The target is a GIY-YIG domain-containing protein from Photobacterium.

Target sequence: MSEQQSDLESSESSLNTEKLWYVYLIRTRSNSLYCGVTVDVERRFKQHQTGKQGAKSLKGKGPLTLAWSECIGNKRQAMQIEYRIKRLVKAKKEALIQGKWQVTSLLDSI

Starting nanobody (VHH), numbered sequentially along the chain: EVQLVESGGGVVQPGGSLRLSCVASRITVSLSSYAWYRQTPGNQRDWLATILPDGSTSYADSVKGRFTVSRDNAKNTVYLQMNSLRPEDTALYYCRDVSFGYWGQGTLVTVSS

Predicted starting complex, target first:
Amino acid sequence: MSEQQSDLESSESSLNTEKLWYVYLIRTRSNSLYCGVTVDVERRFKQHQTGKQGAKSLKGKGPLTLAWSECIGNKRQAMQIEYRIKRLVKAKKEALIQGKWQVTSLLDSI
Amino acid sequence: EVQLVESGGGVVQPGGSLRLSCVASRITVSLSSYAWYRQTPGNQRDWLATILPDGSTSYADSVKGRFTVSRDNAKNTVYLQMNSLRPEDTALYYCRDVSFGYWGQGTLVTVSS
Repeated sequence: MSEQQSDLESSESSLNTEKLWYVYLIRTRSNSLYCGVTVDVERRFKQHQTGKQGAKSLKGKGPLTLAWSECIGNKRQAMQIEYRIKRLVKAKKEALIQGKWQVTSLLDSI
Repeated sequence: EVQLVESGGGVVQPGGSLRLSCVASRITVSLSSYAWYRQTPGNQRDWLATILPDGSTSYADSVKGRFTVSRDNAKNTVYLQMNSLRPEDTALYYCRDVSFGYWGQGTLVTVSS
């Protein structure tokens, strides 16, 4: 049975072989921005906040704020977007967070 | 399960005003950035306005001076005040939690005589 009320991940089938990947930006106490990818933004952000399973570069830099996230597609696409976002100057990342430009413009140029 | 519910859409004459509401459940609006978008058939969603957790706001040039985004933390609600409405403002309007990537279902605004 492909539909269960408690957990969609446990009922995966050949029709659901690919999960959707997100790119996200986290803001630190010092106002720096961290970029990552995940299938589950809420869970990953909580891991970063609690420290043990989060990125080493974010350790001790709380309080953290989840500034932005977007559904991209497959893992390869998300990692390509992550790479491009990481190379942007901070003003460009801030403009992305504000909505002044859309991350899909990076997909069009790939 | 997080839900964003937009309301306040409707039919209004050119020059009129509407106030859209976005009520959030299971999340706290003051902890996320919120944005408003609109979409016409066959087109991408257009960004309109954003309010950050610190209360600062930004606007697309097409709505600057006519639309205002605001937040009422006690009601866990984000608003879009739309003034001086034009026929080209006719669209389906969406609220988005920018931080976690949640979208509402949309509320229809029709500006016509």

All structures and effects on binding described here are computed predictions, not measurements.

## Variant 1: S58T

With S58T in the binder's CDR2, predicted binding ends up about the same. Serine only grazes target Q98, and threonine's extra methyl group does no more. The starting design remains the baseline, the best design so far.

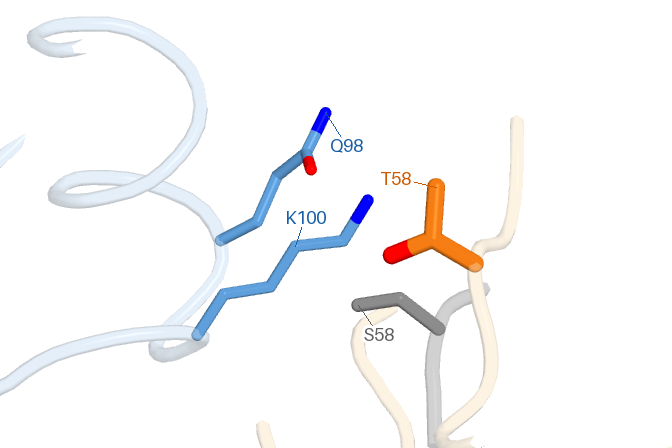
S58T near target Q98 and K100, with the old side chain gray, the new one orange and target residues blue. Dashes in these pictures mark polar contacts in a single prediction; the description keeps to bonds found in a majority of the models.

## Variant 2: S33L

Consider S33L in CDR1, which is predicted to worsen binding. Serine lightly brushes target A67, whereas leucine packs against A67 and I97. The added hydrophobic contact looks attractive and does not explain the loss. S33 stays.

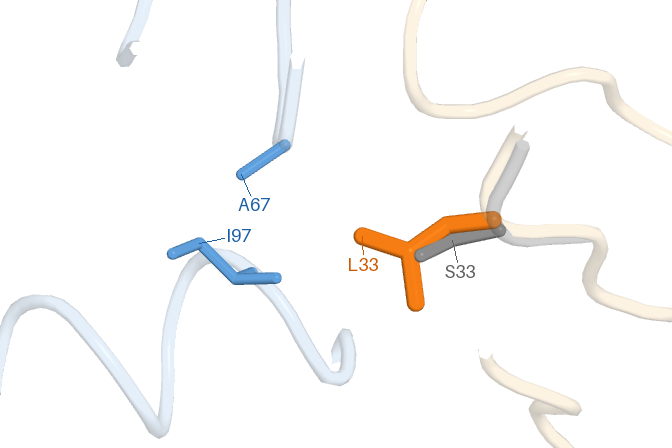
S33L beside target A67 and I97.

## Variant 3: R96Y and V98E

The variant combining R96Y and V98E in CDR3 is predicted to bind far less strongly than the baseline. In the baseline, R96 forms a salt bridge with target E70 and a hydrogen bond to the backbone of target S69. V98 packs against target W68 and pairs its backbone with S69.

The variant cannot be placed reliably on the target. It removes a positive charge and puts a negative one at a hydrophobic contact, and either could be costly. Neither substitution is kept.

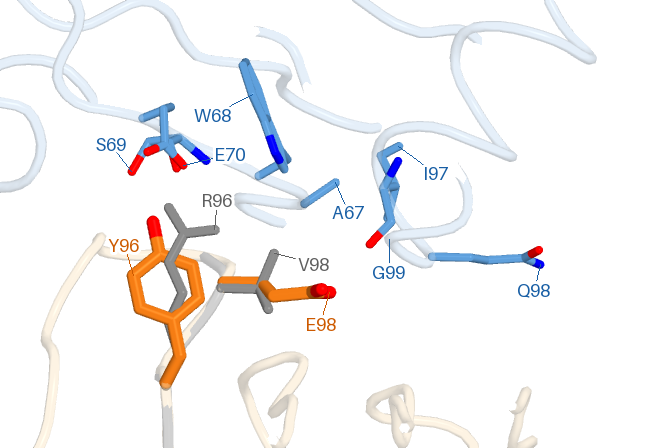
R96Y and V98E laid onto the earlier pose, near target W68, S69 and E70.

## Variant 4: S99K

Should S99K be made in CDR3, recognition of the target is expected to deteriorate sharply. Serine sits against target L66 and hydrogen-bonds to its backbone, while its own backbone bonds to target S69. Lysine yields no dependable model of the complex, perhaps because its long, charged side chain cannot fit so close to the target's strand. It is discarded.

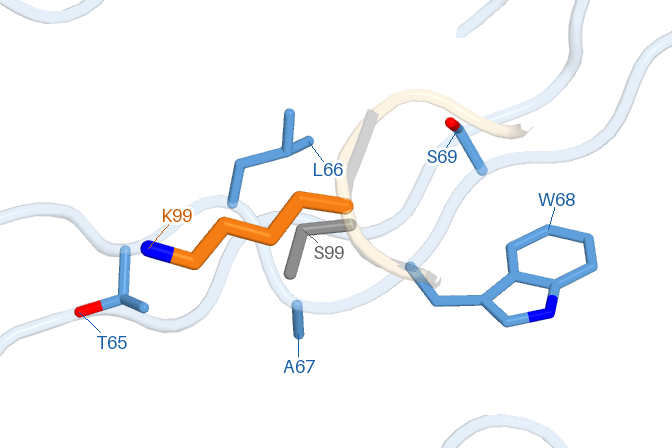
S99K beside target residues T65 to S69.

## Variant 5: R96Y

As for R96Y alone, the binder is predicted to bind about as well as before. Tyrosine gives up the salt bridge and the bond to the target's S69 backbone, but hydrogen-bonds to target E70. A neutral polar partner for E70 apparently suffices, which points to V98E, alone or in combination, as the problem in variant 3. The baseline keeps R96.

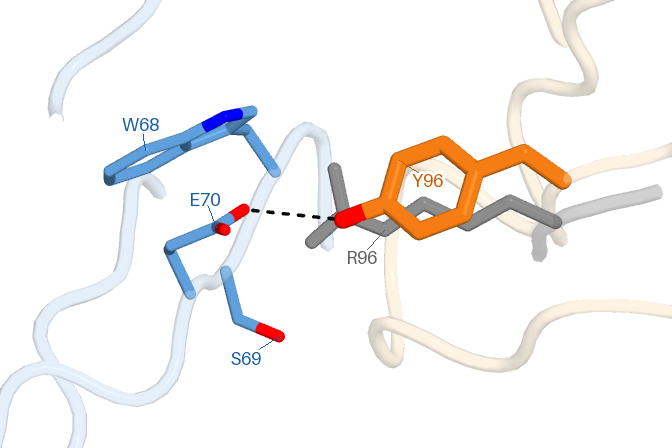
R96Y beside target W68, S69 and E70.

## Variant 6: R96I and Y102H

Consider R96I with Y102H, both in CDR3, which greatly weakens predicted binding. R96 and Y102 normally engage target E70 and E42, respectively, but this variant's placement is uncertain. Isoleucine's side chain cannot hydrogen-bond, and the shorter histidine may fall short of E42. Their effects cannot be separated, and both are dropped.

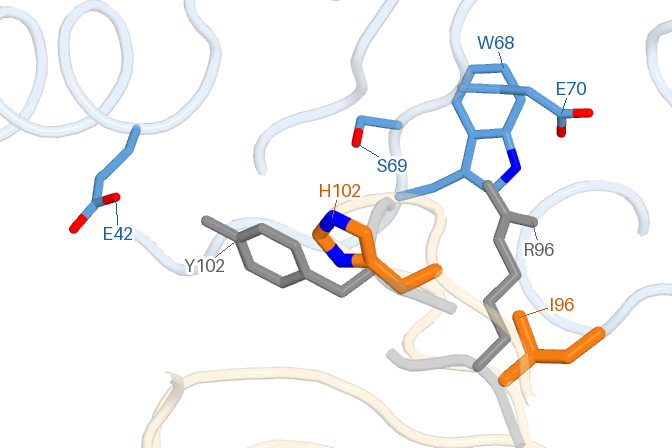
R96I and Y102H with target E42, S69 and E70.

## Variant 7: S99G

The S99G variant is predicted to bind more strongly than the baseline. Glycine loses serine's packing and hydrogen bond with target L66, but keeps the backbone bond to target S69 and adds a backbone-to-backbone bond with the same residue. Its flexibility may help CDR3 settle against the strand. S99G enters the baseline.

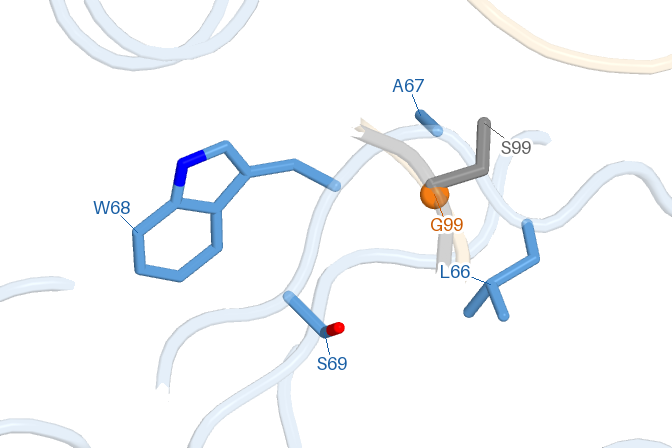
S99G beside target residues L66 to S69.

## Variant 8: S33L with G99 in place

Should S33L be made on this baseline, predicted recognition deteriorates greatly. Serine skims target A67 and I97, while leucine leaves the binder without a trustworthy position. Leucine has now hurt in both backgrounds, suggesting that its bulk disturbs the fit. S33 is retained.

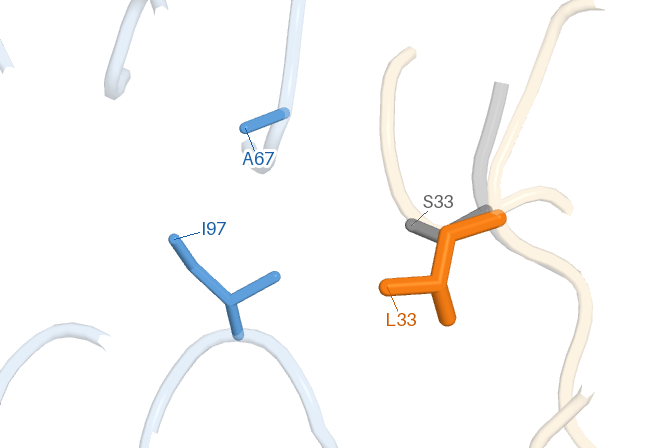
S33L in the G99 background, near target A67 and I97.

## Variant 9: F100L

With F100L in CDR3, predicted binding ends up worse. Phenylalanine packs against target E42 and F45 in a helix and L66 in a strand. Leucine keeps E42 and L66 and gains a backbone hydrogen bond to target S69, but loses F45. An aromatic ring probably spans this patch better, and F100 stays.

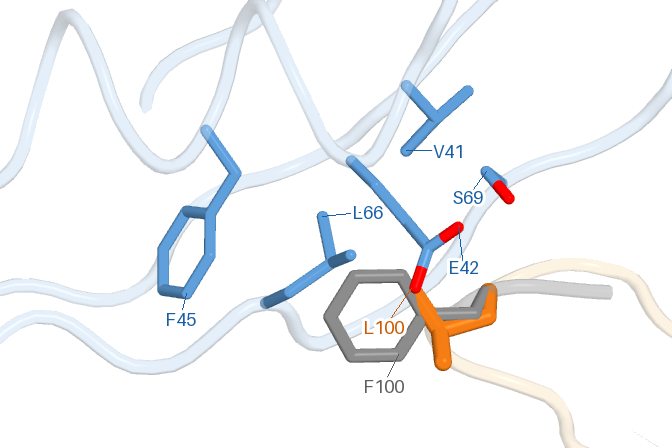
F100L among target V41, E42, F45, L66 and S69.

## Variant 10: S58G

Consider S58G, which is predicted to weaken binding. In the current baseline, S58 hydrogen-bonds to the backbone of target Q98, whereas glycine makes no lasting contact. Since threonine was tolerated earlier, a small hydroxyl-bearing side chain seems useful here. Serine is kept.

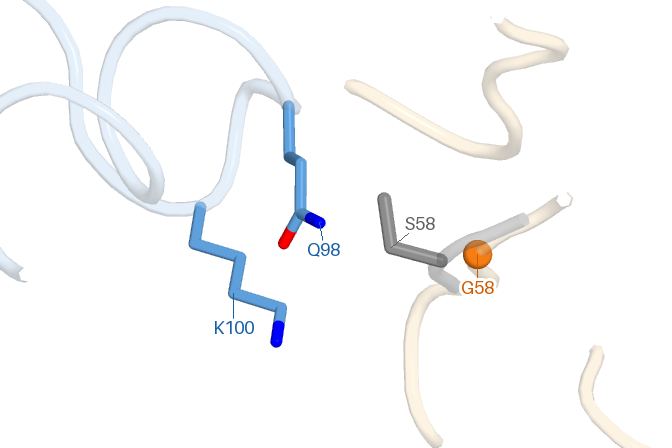
S58G near target Q98 and K100.

## Variant 11: F100Y

The F100Y variant is expected to bind about as strongly as the baseline. Tyrosine preserves the packing against target E42, F45 and L66, and its hydroxyl adds no hydrogen bond to the target. This supports the inference that the ring is what matters. The baseline is unchanged.

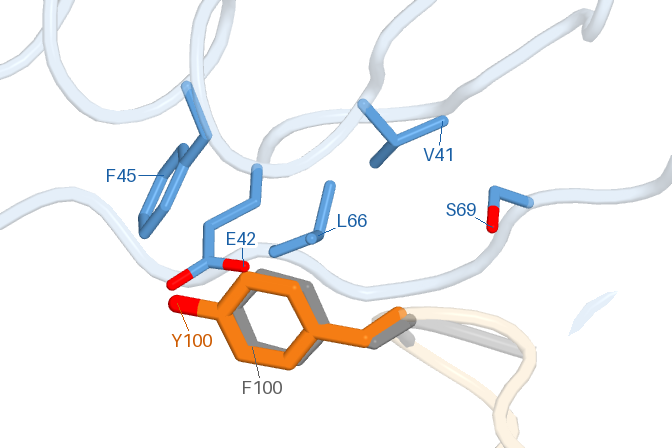
F100Y among target V41, E42, F45, L66 and S69.

## Variant 12: G101I and Y102S

Should G101I and Y102S be made together in CDR3, predicted recognition deteriorates. G101 only brushes target S69, whereas isoleucine packs against target Y22, S69 and E70. However, S102 loses tyrosine's hydrogen bond to target E42, and the binder's G99 loses its backbone pairing with S69.

The lost bonds may outweigh the new packing, though neither substitution can be blamed individually. The pair is set aside.

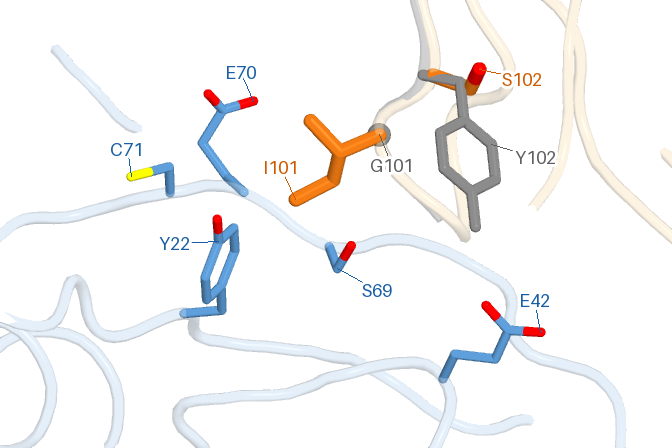
G101I and Y102S with target Y22, E42, S69 and E70.

## Variant 13: T50H

As for T50H in CDR2, the binder is predicted to bind much worse. Threonine both packs against target Q98 and hydrogen-bonds to its backbone. With histidine, no convincing complex emerges. Although its ring can form hydrogen bonds, it is probably too large to reproduce this close fit. T50 stays.

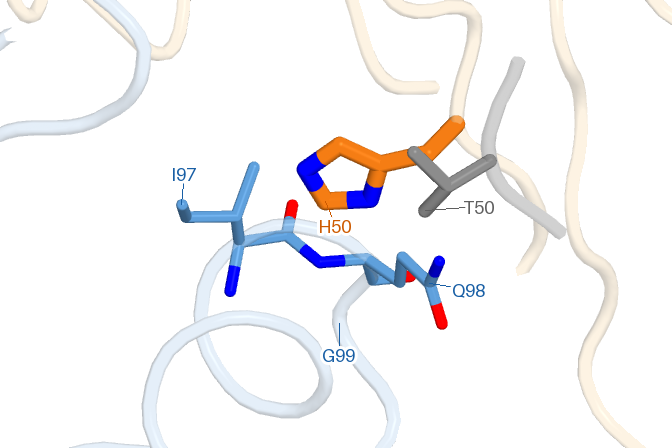
T50H beside target I97, Q98 and G99.

## Variant 14: T50F

Consider T50F, which also causes a large drop in predicted binding. Phenylalanine has no hydroxyl to replace threonine's bond to target Q98, and the binding arrangement again becomes uncertain. Both a polar and a nonpolar ring fare badly, suggesting limited room. Threonine is kept.

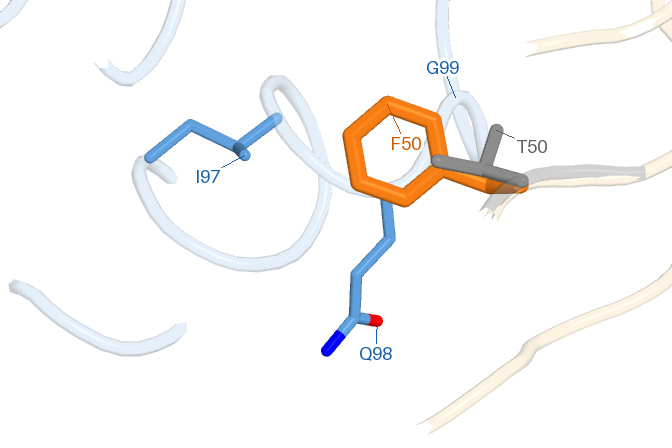
T50F laid onto the earlier pose, beside target I97, Q98 and G99.

## Variant 15: G101S

The G101S variant is predicted to bind more strongly than the baseline. Glycine grazes target S69, and serine grazes both S69 and E70. So small a contact change hardly explains the gain, although serine may steady the loop by restricting its backbone. G101S joins S99G in the baseline.

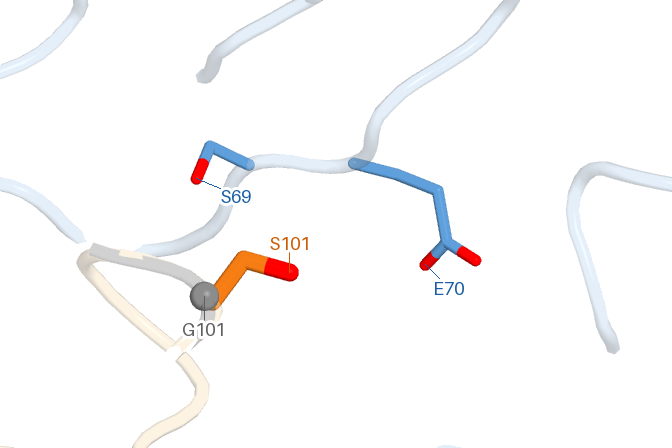
G101S beside target S69 and E70.

## Variant 16: G99Y

Should G99Y be made, recognition is expected to deteriorate severely. Tyrosine keeps glycine's backbone bonds to target S69 and adds packing against target T65, L66 and A67. The binder's framework Y37 also gains a hydrogen bond to target Q102.

These contacts do not account for the loss. Together with the lysine result, however, it suggests that position 99 accommodates large side chains poorly. The substitution is rejected.

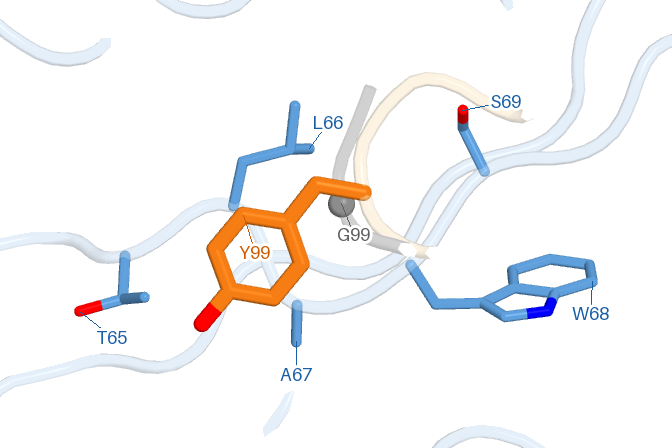
G99Y beside target residues T65 to S69.

## Variant 17: P53I and G99S

With P53I in CDR2 and G99S in CDR3, predicted binding ends up better. P53 has no consistent target contact, while isoleucine lightly touches target T65 and L66. The restored S99 regains its packing and hydrogen bond with L66 while keeping both of glycine's backbone bonds to target S69. The binder's S101 now also packs against target Y22.

Serine may now combine the advantages of both earlier arrangements, and replacing proline may relax CDR2, but neither change is tested alone on this baseline. Both are carried forward.

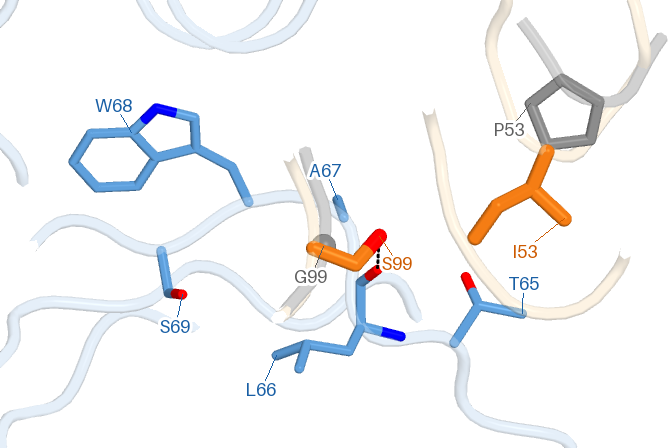
P53I and G99S with target residues T65 to S69.

## What this target wants from a binder

Variant 17 is the best design overall, with a confidently modelled interface and far better predicted binding than the start. Because position 99 has returned to serine, its only net substitutions are P53I and G101S.

Final sequence: EVQLVESGGGVVQPGGSLRLSCVASRITVSLSSYAWYRQTPGNQRDWLATILIDGSTSYADSVKGRFTVSRDNAKNTVYLQMNSLRPEDTALYYCRDVSFSYWGQGTLVTVSS

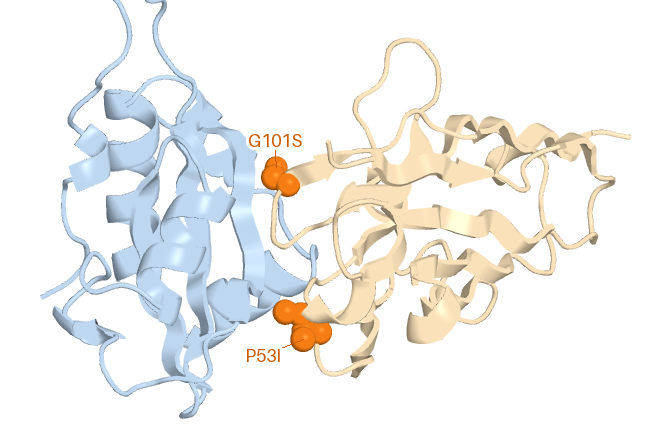
The final complex, with the target pale blue, the binder pale orange and side chains that differ from the start as orange spheres.

The predictions favor a CDR3 that lies closely along the target's strand from L66 to E70, with backbone hydrogen bonds to S69. Binder position 96 suits a hydrogen-bond donor for target E70, either arginine or tyrosine, and V98 supplies hydrophobic packing against target W68. Position 99 favors glycine or serine, depending on its surroundings, and position 101 favors serine over glycine. An aromatic ring at 100 covers target E42, F45 and L66, while Y102 bonds to E42.

A second patch centers on target Q98. Here the models favor small hydroxyl-bearing side chains at binder positions 50 and 58, which bond to its backbone. The binder's W47 and L52, never varied, pack around it. I53 belongs to the best design, though its own contribution is unresolved.

The predictions argue against leucine at binder positions 33 and 100, rings at 50, glycine at 58, large side chains at 99 and probably glutamate at 98. Replacing Y102 also fared poorly, though only in paired substitutions. On this surface, extra packing does not reliably improve predicted binding, and preserving the close fit and its hydrogen bonds appears to matter more.